A lysine in a loop near the target's N-terminus sits among aspartates from the heavy chain of the starting antibody Fv. The target is a dinitrogenase iron-molybdenum cofactor biosynthesis domain-containing protein from Prolixibacteraceae, or possibly one domain of it.

Target sequence: MIAISATDKKLTAPMDLRFGRAPYFFISDGEESRFIVNPYCHEETDVAPRVVKLLSEAKVDKLITGEVGPKAHTSLYKNRIQIIMLDEERIKISQVLRKIKF

Starting Fv: VH: EVQLVESGGGLVKPGGSLRLSCAASGFTFSDYDMHWVRQTPEKRLEWVATIERRLGDAYFPDSVKGRFTISRDNAKNSLYLQMNSLRAEDTAVYYCARDYYSDGDFSYDTLDVWGQGTTVTVSS VL: DIVMTQTPLSLSVTPGQPASISCKSSQRLQFGNLGNALNWYLQKPGQSPQLLIYYATKRASGVPDRFSGSGSGTDFTLKISRVEAEDVGVYYCMQTYEDPFTFGGGTKVEIK

Structure prediction before any mutation:
């Protein structure tokens, strides 16, 4: 399963450059796909650990996102989630999907 | 009673500028992505611009990128298209359109409501 | 850019007879088990386009059940089971899988 941080629940929405503050994640194994809501994106504390747990429970093993802070990086590593960081502004989920292999 | 009403069309010389407006009513305007689509004299439909509901990010095809700007004023339920450096090939009827909003777990863009259109003619 | 090819360019139909319009895309409009990002519009004479079908197969609100959409991937069809006088106009397919969003060239439907 891959996850992509998303600004909205559309394939034409930009990837969100934020990890913990992204309102949605696109979850896919290439055959089954969905968007999930990030319920923690507005929380004041402990955002990264809770988002990582959300992704781990969704069986995510690869995360495509923009910026990842040190605490988020550590938590993703402990949960065996590979991090792929893209700094391209306004790259769309559909464009990301053309670049990756499942 | 969902309605979109375009205005601001007219005759303009090449290189000129024009600002189109779209007045929305009958729905919560701020909840929707909004688009401009034009129809050429040959009746070909072309997507022109999108503005997103959440962050207000704007997207354009290469044919108008850098010349056109899209904006919205949610307090006035209004959508705008600023067209600069106009060319003869920009001659068209310009429609504003609302994007379908789904409560499901994903959506594709679907232009479910269109205005009546406003005519832009770019001619010497 | 995704190229959308409609056939035929025009169609003359006896009232009450079926009509079928093809739309082909230069690449797939579907990802995994998600629906197809294909819409159908009708532009009646003197009017703006109106949505008929979205996600390739779903009828928009208020659209009669004589209109149906089918197909997947790159090949899509709009069918009118019994053409009526009010169905005359130009039919367009549109992909919204990725930008730039693109339309087919249109199919004019007339009554003979």

All structures and binding effects here are computed, and none has been tested experimentally. Binder residues are marked heavy or light, and numbering is sequential along each chain, which makes that lysine target Lys10. Each candidate is built on the current lead, initially the starting Fv.

## Candidate 1: heavy 54 and 102

The mutations are heavy Arg54 to Asn and heavy Ser102 to Glu. The CDR-H2 arginine hydrogen-bonds to the backbone of target Thr7 and lies against target Asp8 and Pro23, while the CDR-H3 serine's backbone bonds to target Lys9.

In this variant, predicted recognition of the target is far poorer than in the current lead. No reliable pose emerges. Losing the arginine's reach and charge may matter, but neither mutation is isolated.

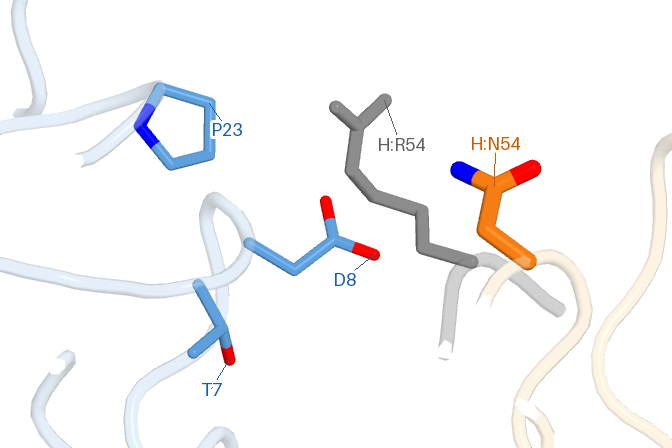
Heavy Arg54 to Asn, overlaid on the earlier pose, with the old side chain gray, the new one orange, and target Thr7, Asp8 and Pro23 blue. Throughout, dashed lines are the polar contacts of just the one model drawn; a bond that most other predictions lack is treated as absent in the text.

## Candidate 2: light 98

Light Glu98 to His replaces a CDR-L3 residue that forms a salt bridge with target Arg98. The mutation is predicted to make the Fv bind worse. Its placement is uncertain, but histidine lacks the negative charge that probably suits this arginine.

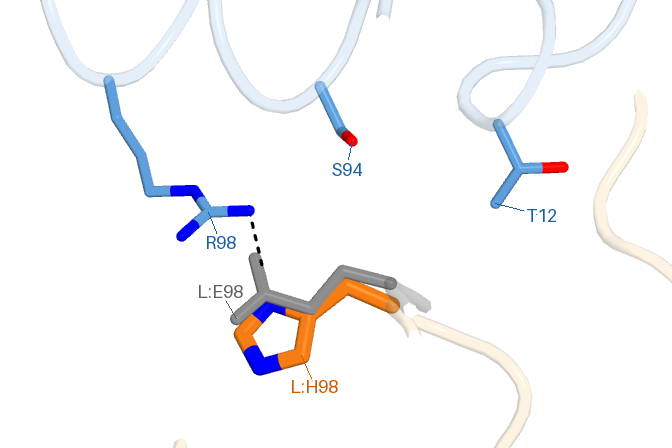
Light Glu98 to His, with target Thr12, Ser94 and Arg98.

## Candidate 3: heavy 53 and 109

Heavy Arg53 to Glu accompanies heavy Asp109 to Asn. The CDR-H2 arginine pairs with target Asp8, and the CDR-H3 aspartate pairs with target Lys10 while hydrogen-bonding to target Thr12.

Judged against the current lead, the modeled hold is far looser, with no dependable pose. Reversing one charge and erasing the other presumably breaks both pairings, though their separate costs are unknown.

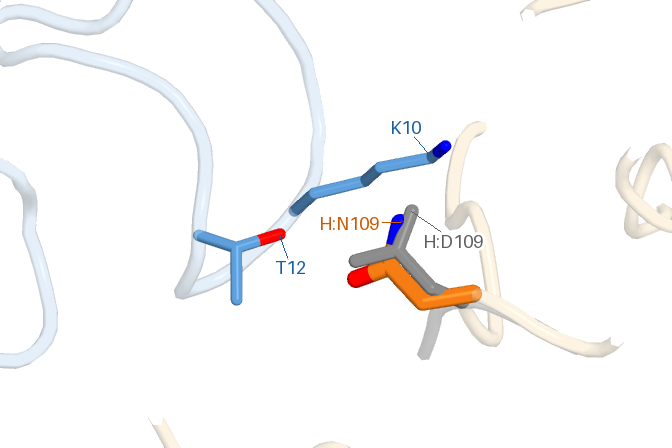
Heavy Asp109 to Asn, overlaid on the earlier pose, with target Lys10 and Thr12.

## Candidate 4: heavy 54 and light 31

Heavy Arg54 to Thr alters the contact with target Thr7, Asp8 and Pro23. Light Phe31 to Ile replaces a CDR-L1 ring resting against target Phe26, Gly30, Ser33, Leu97 and Phe102.

Predicted recognition is far poorer than in the current lead, and the new contacts cannot be assigned. Both replacements are smaller and beta-branched, so either may fail to reach the original partners.

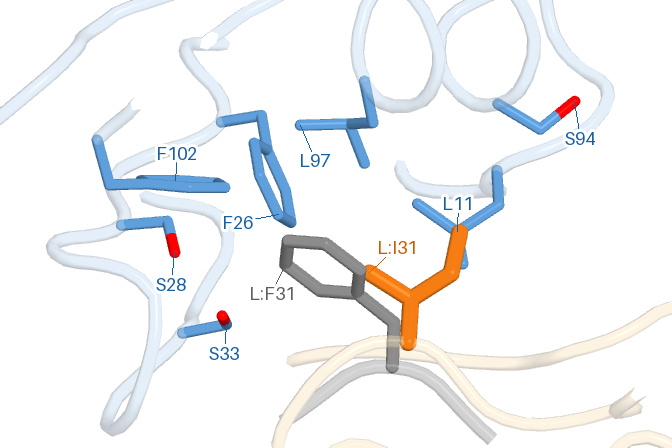
Light Phe31 to Ile, with target Phe26, Ser33, Leu97 and Phe102.

## Candidate 5: heavy 52

Heavy Glu52 to Met changes a CDR-H2 residue that only grazes target Ala13 and Pro14. The mutation is predicted to make the Fv bind far better, and this candidate becomes the current lead. Methionine settles against target Pro14. A flexible, nonpolar side chain likely suits the proline ring better than a carboxylate, which is costly to strip of water.

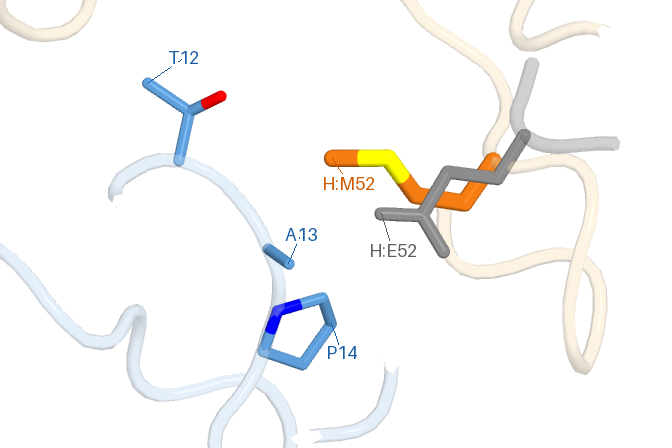
Heavy Glu52 to Met, with target Thr12, Ala13 and Pro14.

## Candidate 6: heavy 33

Heavy Asp33 to Tyr removes a CDR-H1 charge that pairs with target Lys10 but lies near the like-charged target Asp8. Against the current lead, the computed hold is far looser.

Tyrosine hydrogen-bonds to target Asp8 and leans on target Lys10. Other contacts rearrange: heavy Asp109 loses its packing against that lysine, and heavy Arg54 approaches the like-charged target Arg18. The salt bridge appears to be worth more than relief of the original repulsion.

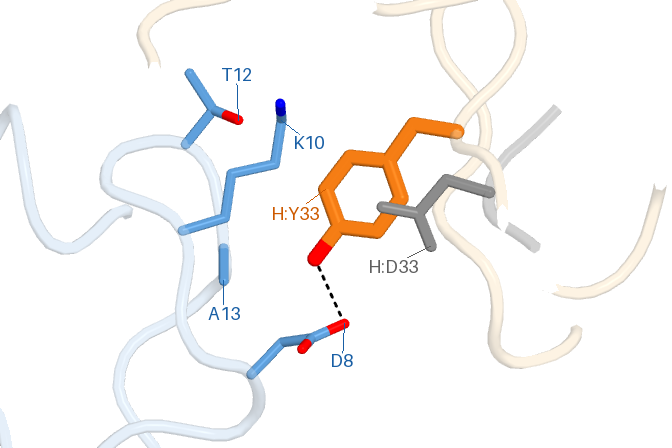
Heavy Asp33 to Tyr, with target Asp8, Lys10, Thr12 and Ala13.

## Candidate 7: heavy 52 and 100

Heavy Met52 to Thr changes the partner of target Pro14, and heavy Tyr100 to Lys changes a CDR-H3 residue with no consistent target contact. In this variant, modeled recognition is poorer than in the current lead.

Threonine only brushes the proline, and the new lysine finds no lasting partner. Reduced packing is a plausible cause, although the lysine could also contribute.

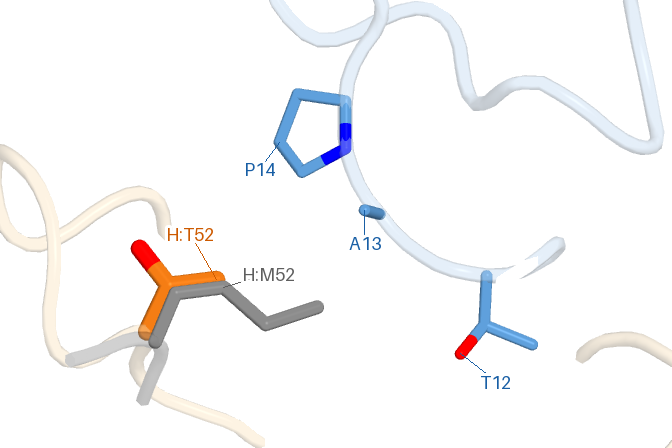
Heavy Met52 to Thr, with target Thr12, Ala13 and Pro14.

## Candidate 8: heavy 57

Heavy Asp57 to Tyr enlarges a CDR-H2 residue lying against target Pro14 and Arg90. The Fv is predicted to bind about as before, so the mutation is not kept. Tyrosine retains those contacts and adds packing and a hydrogen bond with target Glu89. These gains may be offset by losing a negative charge near the arginine.

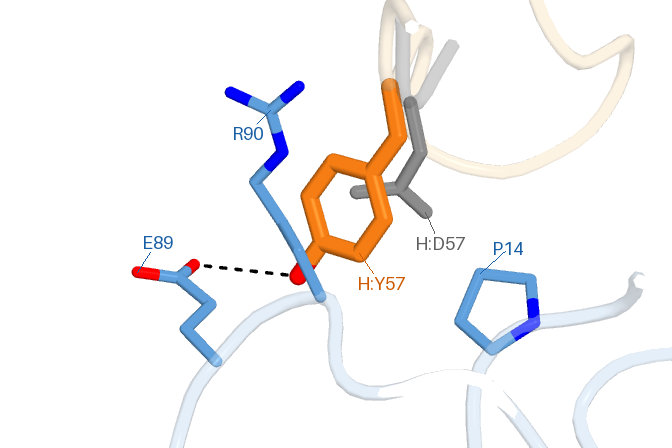
Heavy Asp57 to Tyr, with target Pro14, Glu89 and Arg90.

## Candidate 9: heavy 99

Heavy Asp99 to Thr replaces a CDR-H3 salt-bridge partner of target Lys10. Compared with the current lead, the expected hold is looser. Threonine makes no persistent target contact, and although heavy Met52 now touches the lysine, that packing apparently cannot replace the charge pair.

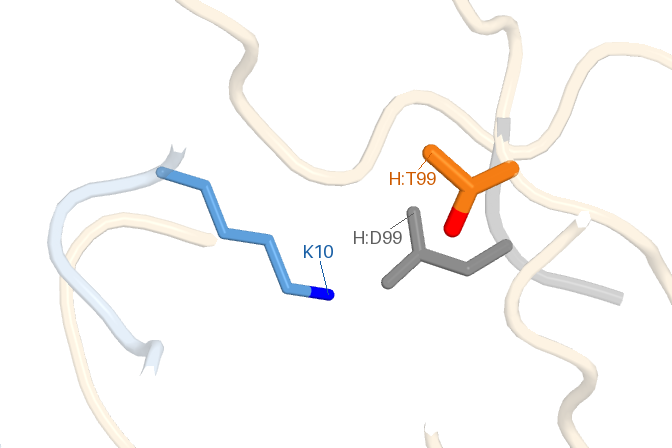
Heavy Asp99 to Thr, with target Lys10.

## Candidate 10: heavy 101

Heavy Tyr101 to Gln changes a CDR-H3 residue that skims target Lys9. Predicted recognition is about equal to that of the current lead, which stays. Glutamine has no stable target contact, suggesting that the ring contributes little here.

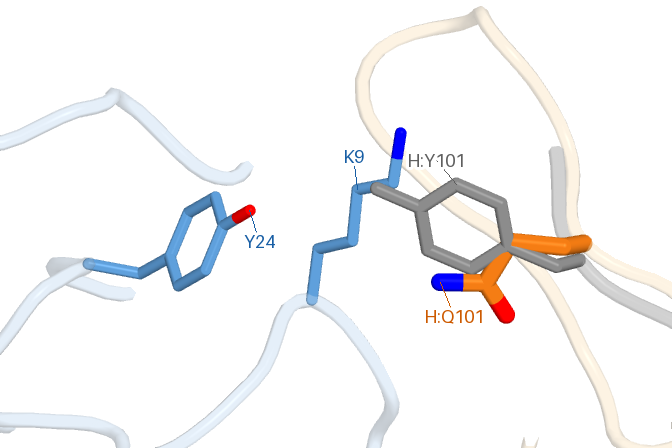
Heavy Tyr101 to Gln, with target Lys9 and Tyr24.

## Candidate 11: heavy 57 and 107

Heavy Asp57 to Tyr is paired with heavy Ser107 to Asn. The aspartate touches target Pro14 and Arg90, and the CDR-H3 serine shares a backbone-to-backbone hydrogen bond with target Lys9. Together the mutations are predicted to make the Fv bind better, and both join heavy Met52 in the current lead.

Tyrosine keeps the packing and again bonds to target Glu89, while asparagine preserves the backbone bond. Since tyrosine alone is neutral, the gain seems to need asparagine, either by itself or in combination. The contacts do not show why.

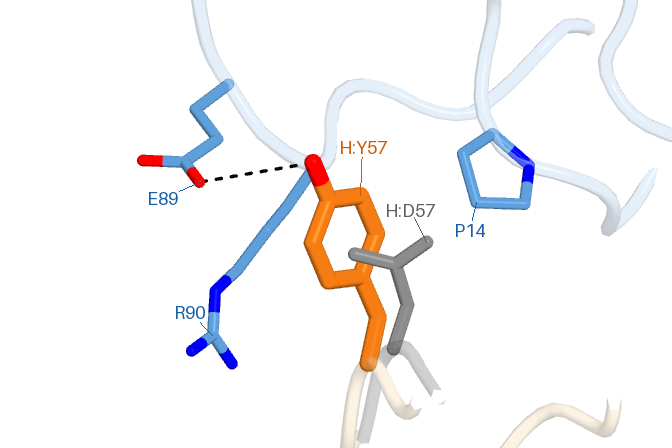
Heavy Asp57 to Tyr, with target Pro14, Glu89 and Arg90.

## Candidate 12: heavy 103 and light 99

The mutations are heavy Asp103 to Trp and light Asp99 to Trp. The CDR-H3 aspartate bonds through its backbone to target Lys9, and the CDR-L3 aspartate forms a salt bridge with target Lys92. Judged against the current lead, the modeled hold is far looser.

Heavy Trp103 keeps the backbone bond. Light Trp99 rests on target Thr12 and Lys92 and bonds to the threonine's backbone, but the salt bridge is gone. Heavy Met52, Arg54 and Tyr59 also lose interactions, so both lost charge and added bulk may be responsible.

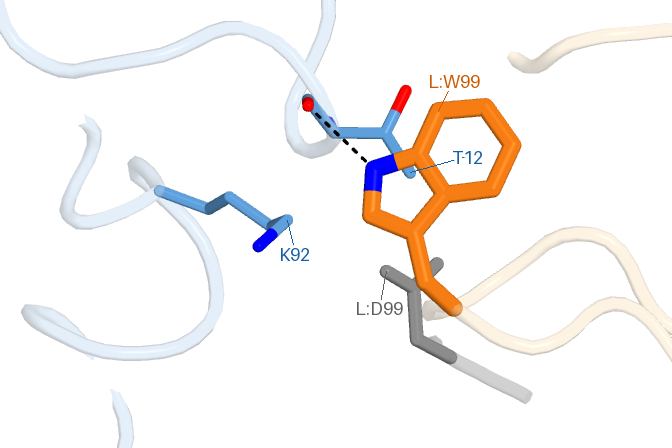
Light Asp99 to Trp, with target Thr12 and Lys92.

## Candidate 13: heavy 101

Heavy Tyr101 to Arg replaces a ring that now lies against target Lys9. Computed recognition is about equal to that of the current lead, which is retained. The new arginine forms a salt bridge with target Asp8 while heavy Arg54 loses its own, so one pairing probably just replaces another.

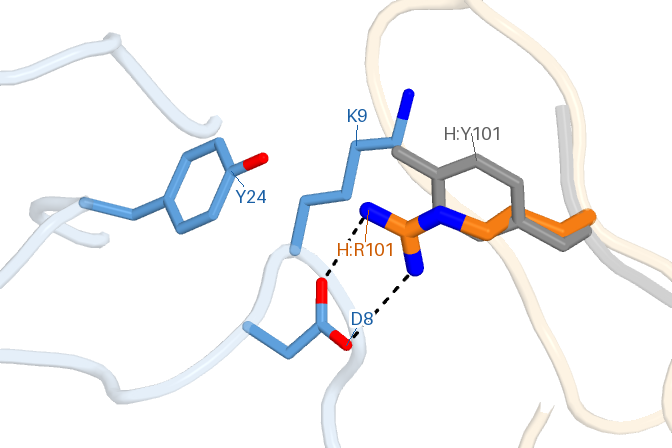
Heavy Tyr101 to Arg, with target Asp8, Lys9 and Tyr24.

## Candidate 14: light 31

Light Phe31 to Tyr adds a hydroxyl to the ring touching target Phe26, Ser33, Leu97 and Phe102. The mutation is predicted to make the Fv bind worse.

Of those partners, tyrosine keeps only target Phe26 and Leu97. Heavy Phe106 also loses its packing, though heavy Asn107 and Tyr108 gain contact with target Leu11. The largely nonpolar patch may accommodate a hydroxyl poorly.

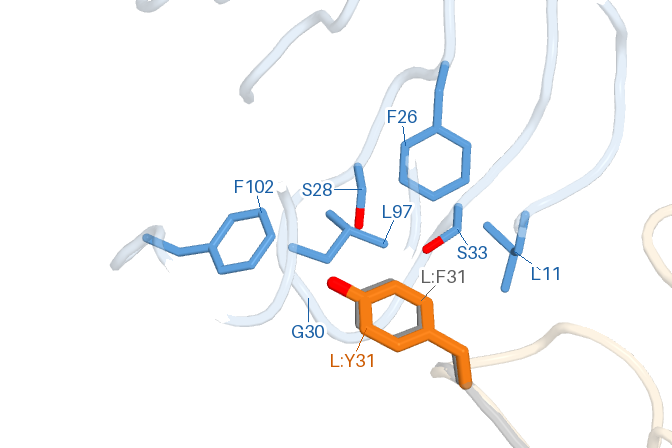
Light Phe31 to Tyr, with target Phe26, Ser33, Leu97 and Phe102.

## Candidate 15: light 33

Light Asn33 to Phe replaces a CDR-L1 residue that hydrogen-bonds to target Glu32 and to the backbones of target Glu31 and Ser33. Relative to the current lead, the predicted hold is far looser.

Phenylalanine merely rests against target Glu31, and some CDR-H3 contacts with target Lys9 and Lys10 disappear. The small amide likely anchors a polar network that a bulky ring cannot sustain.

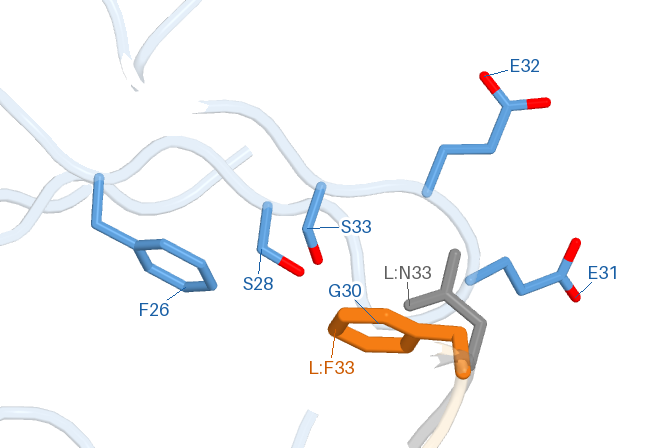
Light Asn33 to Phe, with the old binder overlaid on the new pose near target Glu31, Glu32 and Ser33.

## Candidate 16: heavy 99 and 104

Heavy Asp99 to Val and heavy Gly104 to Tyr both fall in CDR-H3. The aspartate pairs with target Lys10, and the glycine's backbone bonds to target Lys9. In this variant, predicted recognition is far poorer than in the current lead.

Neither replacement engages the target consistently. The pose shifts, heavy Asp103 loses its bond to target Lys9, and light Asp99 loses its packing against target Lys92. The missing charge probably hurts, as with threonine at heavy 99, and the loop may also need glycine's flexibility.

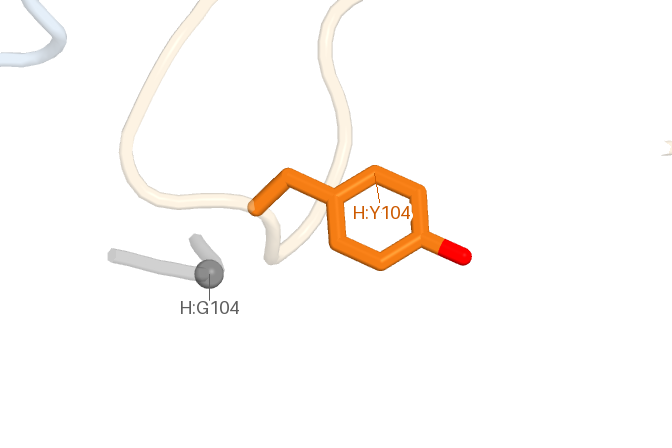
Heavy Gly104 to Tyr, with the old binder overlaid on the new pose and no target residue near enough to draw.

## The resulting design

Candidate 11 is the best overall. It carries heavy Glu52 to Met, heavy Asp57 to Tyr and heavy Ser107 to Asn, has a confidently modeled interface, and is predicted to bind far better than the starting Fv.

Final Fv: VH: EVQLVESGGGLVKPGGSLRLSCAASGFTFSDYDMHWVRQTPEKRLEWVATIMRRLGYAYFPDSVKGRFTISRDNAKNSLYLQMNSLRAEDTAVYYCARDYYSDGDFNYDTLDVWGQGTTVTVSS VL: DIVMTQTPLSLSVTPGQPASISCKSSQRLQFGNLGNALNWYLQKPGQSPQLLIYYATKRASGVPDRFSGSGSGTDFTLKISRVEAEDVGVYYCMQTYEDPFTFGGGTKVEIK

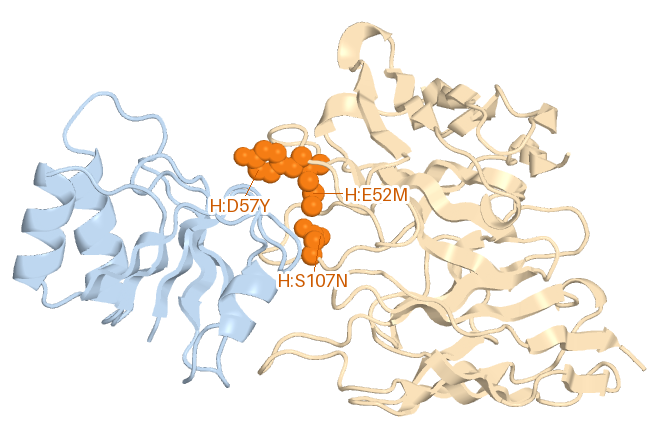
The final complex, with the target pale blue, the binder pale orange, and side chains that differ from the start as orange spheres.

The predictions favor acidic side chains around target Lys10, at heavy 33, 99 and 109, with single mutations supporting the first two. They also favor light Glu98 opposite target Arg98. Heavy Arg53 and Arg54 near target Asp8, light Asp99 near target Lys92, and heavy Gly104 in the backbone stretch that meets target Lys9 look worth keeping, on the weaker evidence of paired mutations.

Elsewhere, the models prefer nonpolar methionine at heavy 52 against target Pro14, phenylalanine at light 31 on the hydrophobic patch, and asparagine at light 33 along target Glu31 to Ser33. Heavy Tyr57 and Asn107 are favored together, while heavy 101 tolerates glutamine or arginine. The predictions argue against trading the salt bridges to target Lys10 for bulk, adding a hydroxyl at light 31, or replacing the hydrogen-bonding amide at light 33 with a nonpolar ring.